Mutations in a minibinder against a Cohaesibacter Hpt domain-containing protein

The target, an Hpt domain-containing protein from Cohaesibacter: MIDQLRKLIARHCETLQREVRGIEQNVAAILEADEPSSDLVQQTIAKAHKLKGGSGTIGFQDISETAAGLERALKMVAQLSGPLPVEVKDEIARLFAMLADLIRTVQPEQSDLFNVQLPTDVQTPVQVEEAPVPRGPDQMRSVS

The starting binder, 78 residues long: SRAEVFEEFSPKFSERNGDKPSRAMFLSYGLGILEAPSLAEAEAYLRQALEQARNNPALREGLEEYFRAYRRAALAEQ

Predicted structure:
């Protein structure tokens, strides 16, 4: 039985939707600014990096690769001086739009781990006779 | 915290080991450790997991690394 892993994957889909909204706010601010602040760009790099790692771990390869692309584009922004060229802004907007669309339609079945077979004992925690105290999958937030 | 340790080690294991069954087993065993009601029960669960992974040295090593950090975090919370 793999119900715990599938529940983790499903909970992570919700986490991705929350994380992408945080990135959206930062990207909108970057695209609107003539010269976005270094702090804003670095915060956005960190959020993209976290989303890349979390989605990759849970088996969402396309989301992870798109987040990696956005992270790389933002790192190049961090190295520029002066106003951002329009082609750089267009590339960031395009990459974010791809990422947001992938996450908007994400389903647990798209994870490459969703159908992996596990031994029966793995799916059952060590039995505690009268007082299990589970933390639940929602305690497994990404931390950045 | 113990949850933060799990979130730190899961991507590290996945980056080192692209094998889907091993990645899935690390997540499942790691959740079992995280959700254990006591350190003694987490350690007992680790011993079960290591037996199930007896033919998978990378998974065994990854779980042992994770458990050492998990144990330090659990003791610091006391």
């Amino acid at each position: 039985m793999i119900d715990q892993l599938r529940k983790l994957i499903a909970r992570h889909c919700e986490t991705l939707q929350r994380e992408v909204r945080g990135i959206e706010q930062n990207v909108a601010a970057i695209l609107e600014a003539d010269e976005p602040s270094s702090d804003l760009v670095q915060q956005t790099i960190a959020k993209a990096h976290k989303l890349k790692g979390g989605s990759g771990t849970i088996g969402f390869q396309d989301i992870s690769e798109t987040a990696a692309g956005l992270e790389r584009a933002l790192k190049m922004v961090a190295q520029l001086s002066g106003p951002l060229p329009v082609e750089v802004k267009d590339e960031i907007a395009r990459l974010f739009a791809m990422l947001a669309d992938l996450i908007r339609t994400v389903q647990p079945e798209q994870s490459d781990l969703f159908n992996v077979q596990l031994p029966t004992d793995v799916q059952t925690p060590v039995q505690v006779e009268e007082a299990p105290v589970p933390r639940g999958p929602d305690q497994m937030r990404s931390v950045s | 915290s113990r949850a933060e340790v799990f979130e730190e080690f899961s991507p590290k294991f996945s980056e080192r080991n692209g094998d889907k069954p091993s990645r899935a087993m690390f997540l499942s065993y790691g959740l079992g450790i995280l959700e254990a009601p006591s350190l003694a029960e987490a350690e007992a669960y680790l011993r079960q997991a290591l037996e199930q992974a007896r033919n998978n040295p990378a998974l065994r090593e990854g779980l042992e690394e994770y458990f050492r950090a998990y144990r330090r975090a659990a003791l610091a919370e006391q």

The site combined target helices bearing Leu5, Leu8, Gly56 and Thr57 with a loop running onward from Asp112. The binder laid helix 2 across both, while helix 1 met target Thr57 and helix 3 reached target Asp121, Pro125 and Val126. All structures and changes in binding described here were computed, not measured. Each candidate was built on, and compared with, the best design so far, called the template.

1. Consider Ser28Tyr with Gln52Lys, which were predicted to worsen binding. Ser28 in helix 2 had grazed target Leu5 and Leu118, and Gln52 in helix 3 had hydrogen-bonded to target Asp121. The candidate could not be placed reliably. A bulky ring may have crowded the interface, but its effect could not be separated from the lysine's.

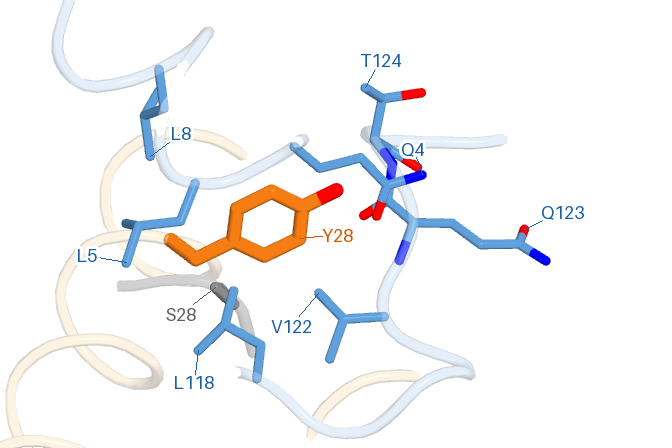
Ser28Tyr near target Leu5, Leu8 and Leu118, with the old side chain gray, the new one orange and target residues blue. Each close-up shows one of several predicted models, with close polar atoms joined by dashes; the text counts only contacts that most of the models share.

2. With Leu27Ala and Tyr29Arg, predicted affinity for the target fell sharply. In helix 2, Leu27 had rested against target Leu5 and Leu8, and Tyr29 against target Val122. No trustworthy complex emerged. Shortening one side chain and charging the other plausibly stripped away nonpolar surface that suited these aliphatic partners.

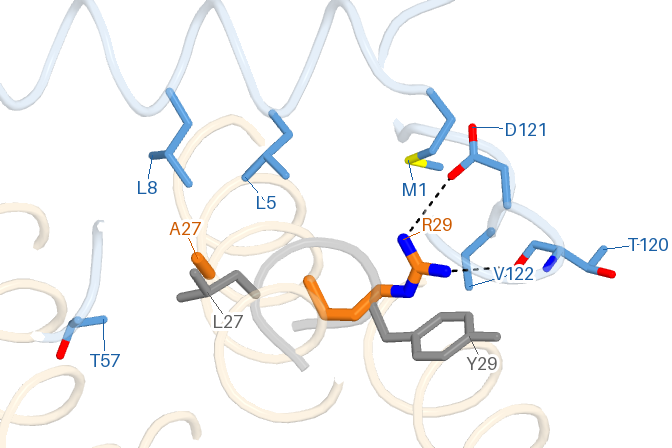
Leu27Ala and Tyr29Arg with target Leu5, Leu8 and Val122.

3. Phe6Ile and Glu7Trp on the binder: predicted binding went down against the template. Neither helix 1 residue had held a steady target contact, and the new binding mode was uncertain, so the contacts offered no explanation. Altered packing of helix 1 within the binder was one possibility.

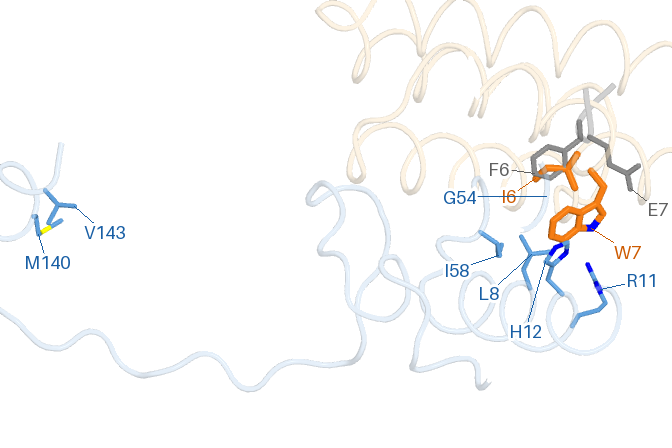
Phe6Ile and Glu7Trp with target Leu8, Arg11, His12 and Ile58.

4. Consider Phe6Leu with Glu41Lys, which weakened modelled binding. Phe6 had no stable partner on the target, Glu41 in helix 3 had only brushed target Val126, and the candidate found no dependable orientation. Both aliphatic replacements of Phe6 had now accompanied a loss, hinting that the ring mattered, though neither was tested alone.

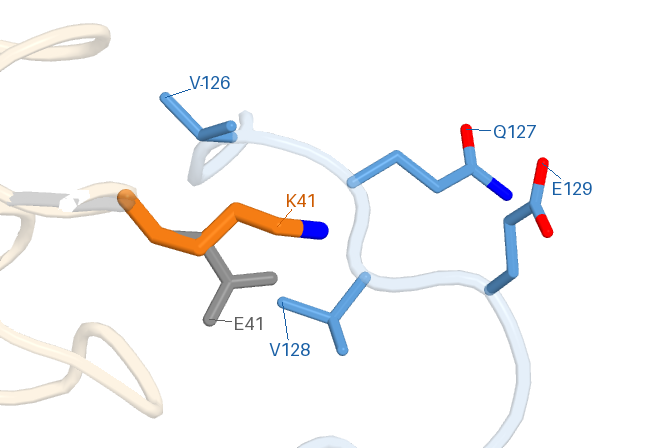
Glu41Lys, laid onto the template's pose, with target Val126, Gln127, Val128 and Glu129.

5. With Lys20Ala and Pro37Glu, expected affinity stayed about level. Lys20 in helix 2 had lain against target Asp112, Leu113 and Val116, which alanine only just reached. The binder's loop residue 37 lost a marginal contact with target Val133, and the pose shifted. Lysine's charge appeared dispensable despite the nearby aspartate. The template was kept.

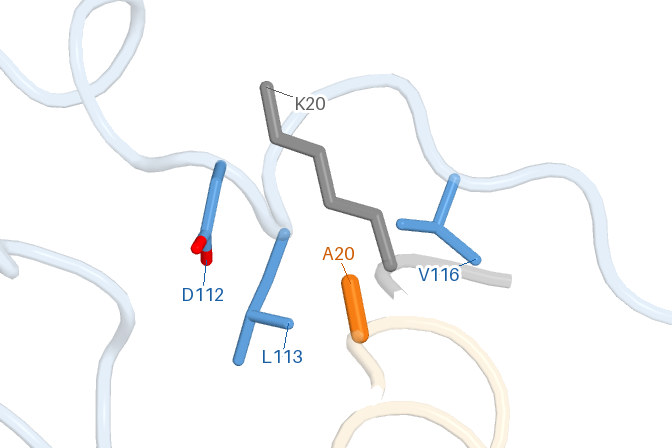
Lys20Ala with target Asp112, Leu113 and Val116.

6. Gly18Ser and Leu31Val on the binder: predicted binding went up, and this candidate became the template. Loop residue 18 made no steady target contact before or after, while Val31 in helix 2 kept leucine's packing against target Leu8. The binder shifted, and its Glu35 gained a salt bridge with target Arg11. The shorter valine may have let the helix settle differently, or serine may have restrained the loop.

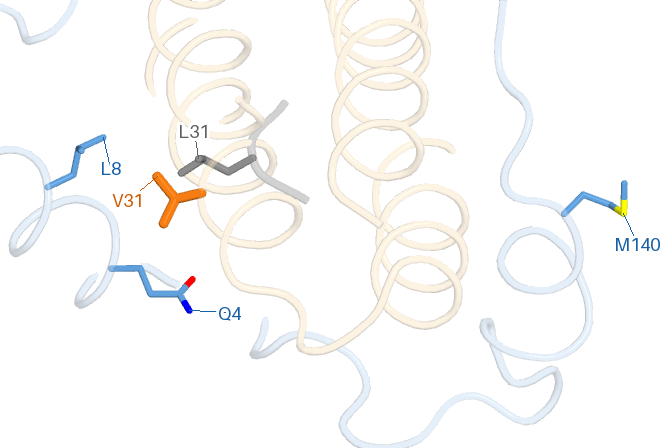
Leu31Val with target Gln4, Leu8 and Met140.

7. Consider Lys20Pro with Ala40Glu, which were predicted to worsen binding greatly. Lys20 had packed against target Leu113, whereas proline only skimmed that residue and Val116. Position 40 in helix 3 stayed off the interface. The binder moved, and its Gln52 lost its packing against target Asp121. Since alanine had been tolerated at position 20, proline's constrained backbone seemed a likelier cause than the missing lysine, although Glu40 could have contributed.

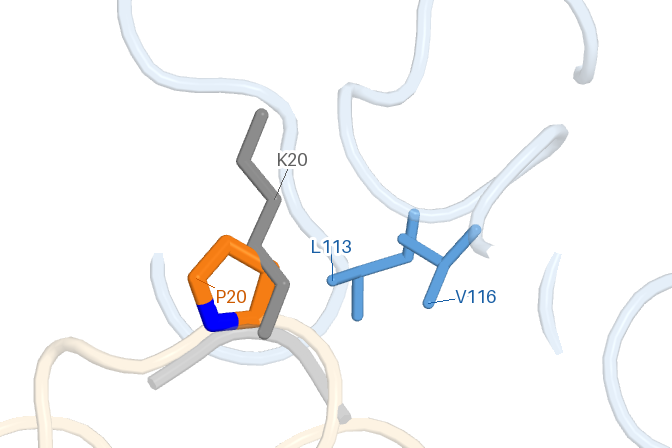
Lys20Pro with target Leu113 and Val116, the old binder laid onto the new pose.

8. With Glu35Leu and Gln78Arg, computed affinity dropped steeply. Position 35 in helix 2 traded its salt bridge with target Arg11 for a glancing contact with target Gln4, and the binder's last residue lost a faint contact with target Arg141. In the shifted pose, binder Tyr45 gained packing against target Gln123 and Thr124, while binder Gln52 left target Asp121. Removing the charge pair, with no polar group in its place, was a plausible cause.

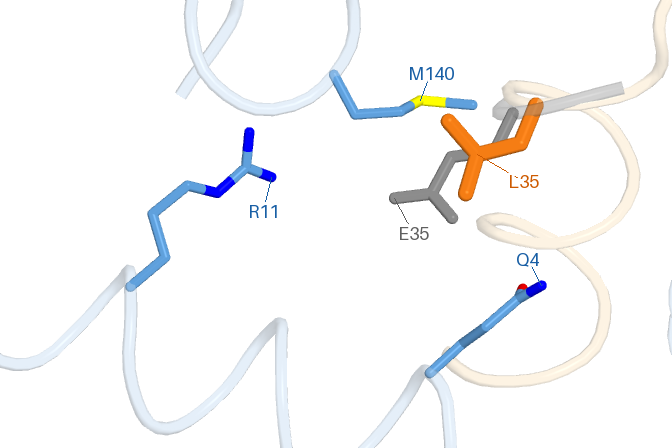
Glu35Leu with target Gln4, Arg11 and Met140.

9. Arg23Gln and Ala24Ile on the binder: predicted binding fell far below the template's. In helix 2, Arg23 had hydrogen-bonded to the backbone of target Gly56, and Ala24 had sat against target Val116. The new complex was too uncertain to read. Glutamine may have been too short to reach that backbone, or isoleucine too large for alanine's space.

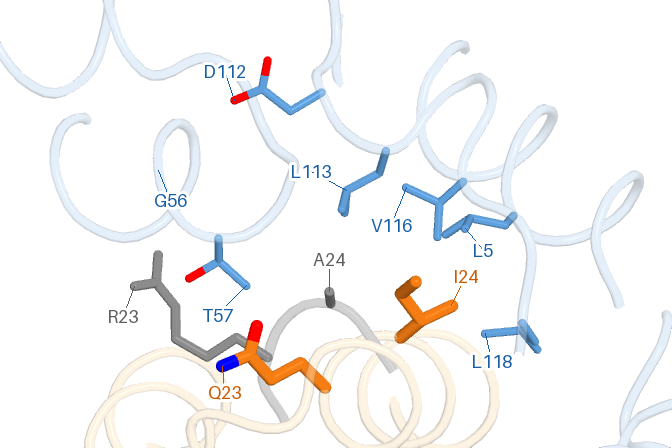
Arg23Gln and Ala24Ile with target Gly56, Thr57, Leu113 and Val116.

10. Consider Pro11Arg with Tyr45Val, which improved predicted binding and were both carried forward. Pro11 in helix 1 had lightly touched target Gly53 and Thr57, whereas the arginine packed against Gly53. Val45 in helix 3 gave up tyrosine's contact with target Pro125. As the pose changed, binder Pro21 met target Val116 and binder Gln52 lost its packing against target Asp121, which was evidently not essential. Removing a proline may have regularized helix 1, but neither mutation was isolated.

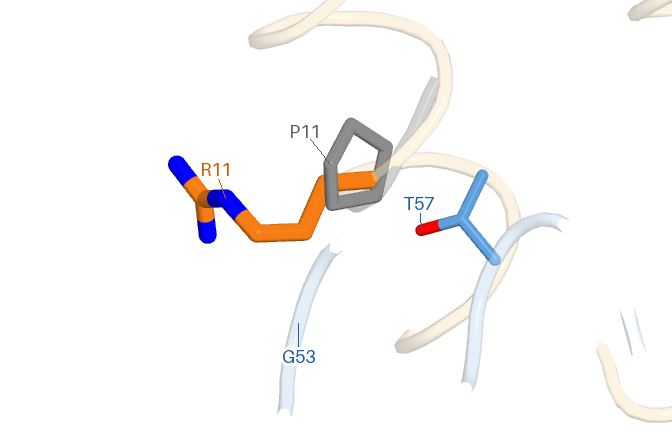
Pro11Arg with target Gly53 and Thr57.

11. With Asn55Gly and Glu64Arg, predicted affinity hardly moved, and the template stayed. Position 55 lay in a binder loop and position 64 in helix 4, and neither engaged the target before or after. Added flexibility and a reversed charge seemed tolerable away from the site.

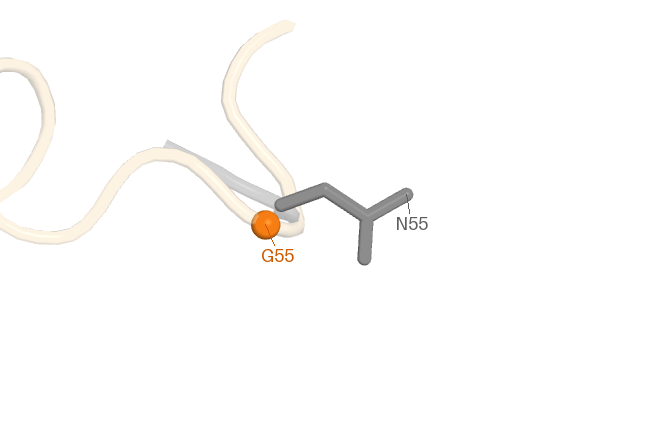
Asn55Gly, the old binder laid onto the new pose, with no target residue close enough to draw.

12. Lys20Ala and Tyr29Glu on the binder: modelled binding was essentially flat, and neither was kept. Lysine's packing against target Asp112 and Leu113 gave way to light contact with Leu113 and Val116. Tyr29 by now lay against target Met1, which glutamate scarcely reached. Binder Ser28 gained a hydrogen bond to the backbone of that methionine, perhaps offsetting the lost packing.

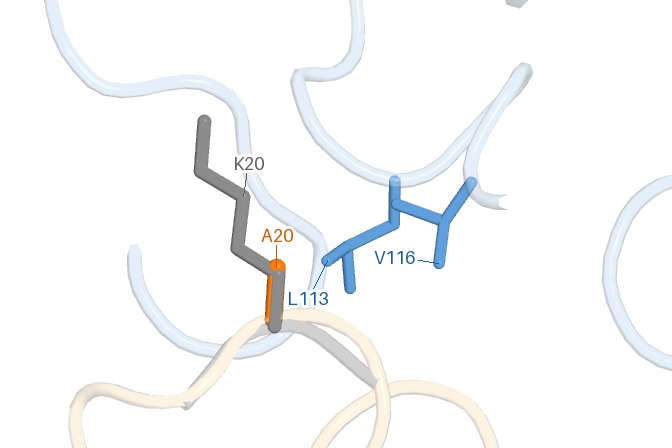
Lys20Ala with target Leu113 and Val116, the old binder laid onto the new pose.

13. Consider Lys12Arg with Asn55Asp, which left predicted binding much as it was. The helix 1 mutation preserved a positive charge, and the loop mutation preserved side-chain shape. Neither position held a steady target contact in either form, and the template was unchanged.

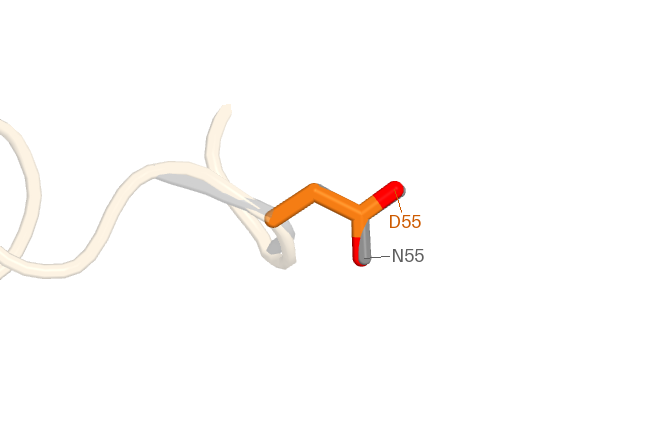
Asn55Asp, the old binder laid onto the new pose, with no target residue near enough to show.

14. With Lys20Tyr and Ala24Asn, expected affinity decreased greatly. Lys20 had rested on target Asp112 and Leu113, and Ala24 on target Val116, but the candidate had no convincing placement. Both larger residues tried at position 24, one nonpolar and one polar, had accompanied heavy losses, suggesting a tight space. The tyrosine ring might also have been hard to accommodate.

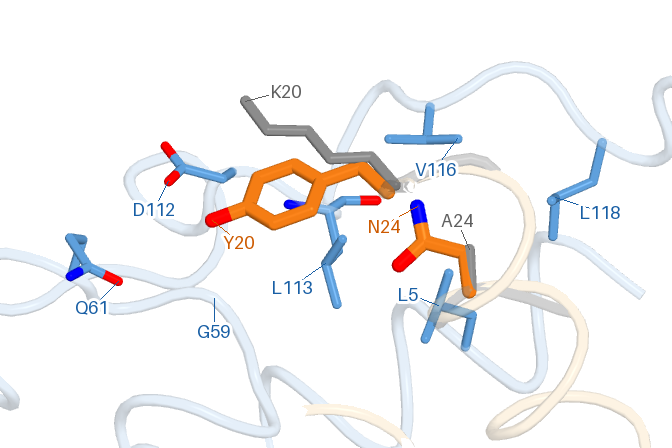
Lys20Tyr and Ala24Asn, laid onto the template's pose, with target Asp112, Leu113, Val116 and Leu118.

15. Lys20Leu and Glu35Gln on the binder: predicted binding rose, giving a new template. Leu20 kept the packing against target Asp112 and Leu113, and its nonpolar side chain may have suited the latter better. Glu35 had already slipped from a salt bridge to slight contact with target Arg11, so its charge was probably cheap to lose, and Gln35 brushed target Gln4 and Arg11. Binder Leu27 lost a contact with target Ile58. The contacts alone did not explain the gain.

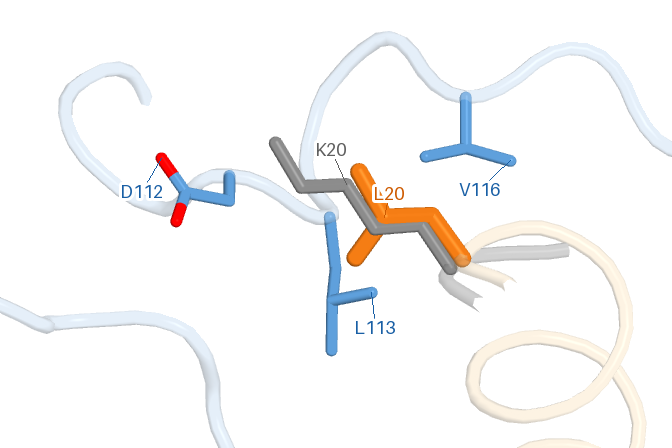
Lys20Leu with target Asp112, Leu113 and Val116.

16. Consider Ser10Glu with Arg23Ile, which were predicted to weaken binding severely. Ser10 in helix 1 had grazed target Thr57, and Arg23 had hydrogen-bonded to the backbone of target Gly56 and Thr57. No reliable arrangement was found, but an isoleucine side chain cannot make such bonds. Their loss was a likely cause, possibly compounded by a larger, charged residue at position 10.

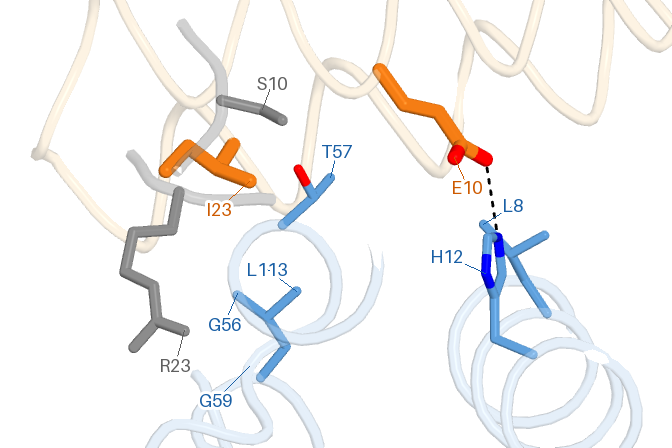
Ser10Glu and Arg23Ile with target Gly56, Thr57 and Leu113.

17. With Arg11Glu and Asn55Asp in the binder, computed affinity stayed roughly put, and the template was retained. The arginine now only skimmed target Gly53 and Thr57, and glutamate packed against Gly53. Binder Ser14 lost its hydrogen bond to target Thr57, while residue 55 remained off the interface. Tolerance of the charge reversal suggested that any earlier benefit at position 11 owed more to losing proline than to gaining a positive charge.

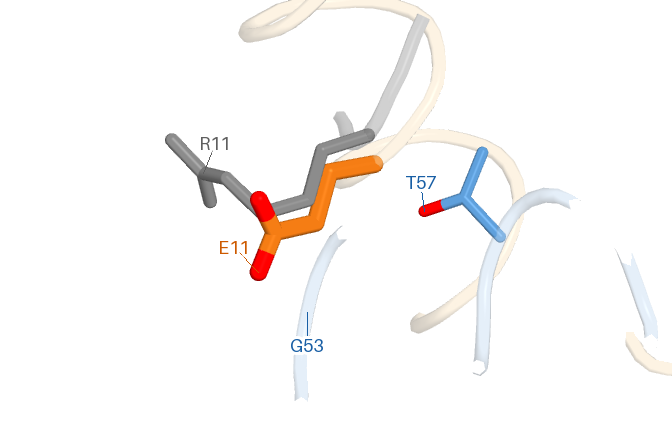
Binder Arg11Glu with target Gly53 and Thr57.

18. Leu27Lys and Gln52Arg on the binder: predicted binding was far down against the template. Leu27 had nestled against target Leu5 and Leu8, whereas Gln52 had hardly reached target Asp121. The candidate's position could not be settled. Burying a charge among leucines seemed the likelier problem, consistent with the large loss when alanine occupied position 27.

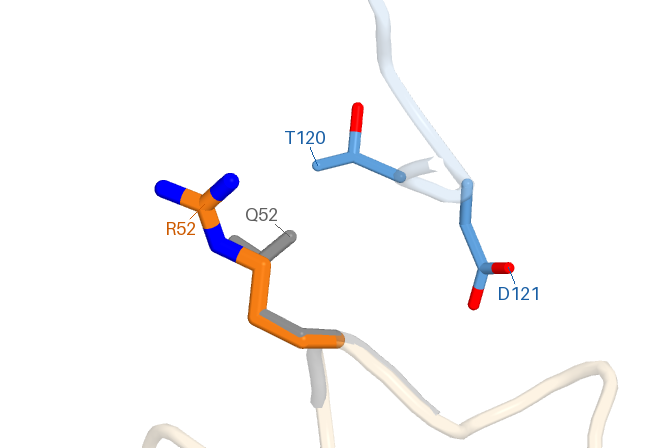
Gln52Arg, laid onto the template's pose, with target Thr120 and Asp121.

The best design overall was candidate 15: SRAEVFEEFSRKFSERNSDLPSRAMFLSYGVGILQAPSLAEAEAVLRQALEQARNNPALREGLEEYFRAYRRAALAEQ

It carried Pro11Arg, Gly18Ser, Lys20Leu, Leu31Val, Glu35Gln and Tyr45Val. It was predicted to bind far better than the starting binder, with a confidently modelled interface.

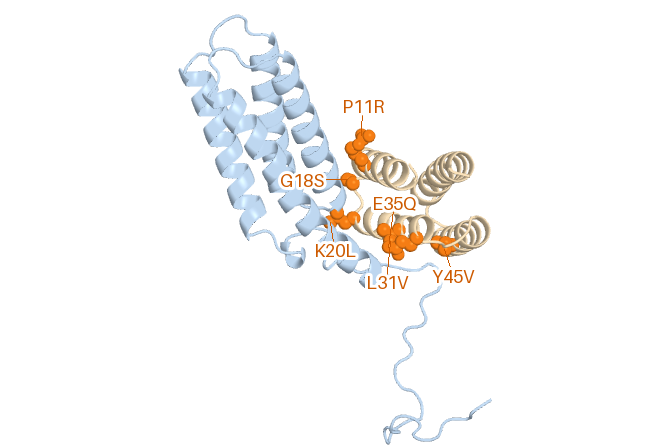
The final complex, with the target pale blue, the binder pale orange and side chains that differ from the start as orange spheres.

The predictions favored a largely nonpolar face on binder helix 2. Leu27 covered target Leu5 and Leu8, with Val31 and helix 1's Phe6 also against Leu8. Binder Leu20 met target Asp112 and Leu113, binder Pro21 and the small Ala24 met target Val116, and binder Ser28 and Tyr29 met target Met1. Polar anchoring came from Arg23, a long hydrogen-bond donor reaching the backbone of target Gly56 and Thr57, and from binder Ser14, whose bond to Thr57 seemed less critical. Binder position 11 accepted either charge, and position 35 fared best with a polar residue.

Because mutations came in pairs, the individual preferences remained inferences. The predictions favored keeping an aromatic ring at binder position 6 and arginine at 23, and avoiding proline or tyrosine at 20, bulk at 24 or 28, a shortened or charged side chain at 27, and leucine at 35.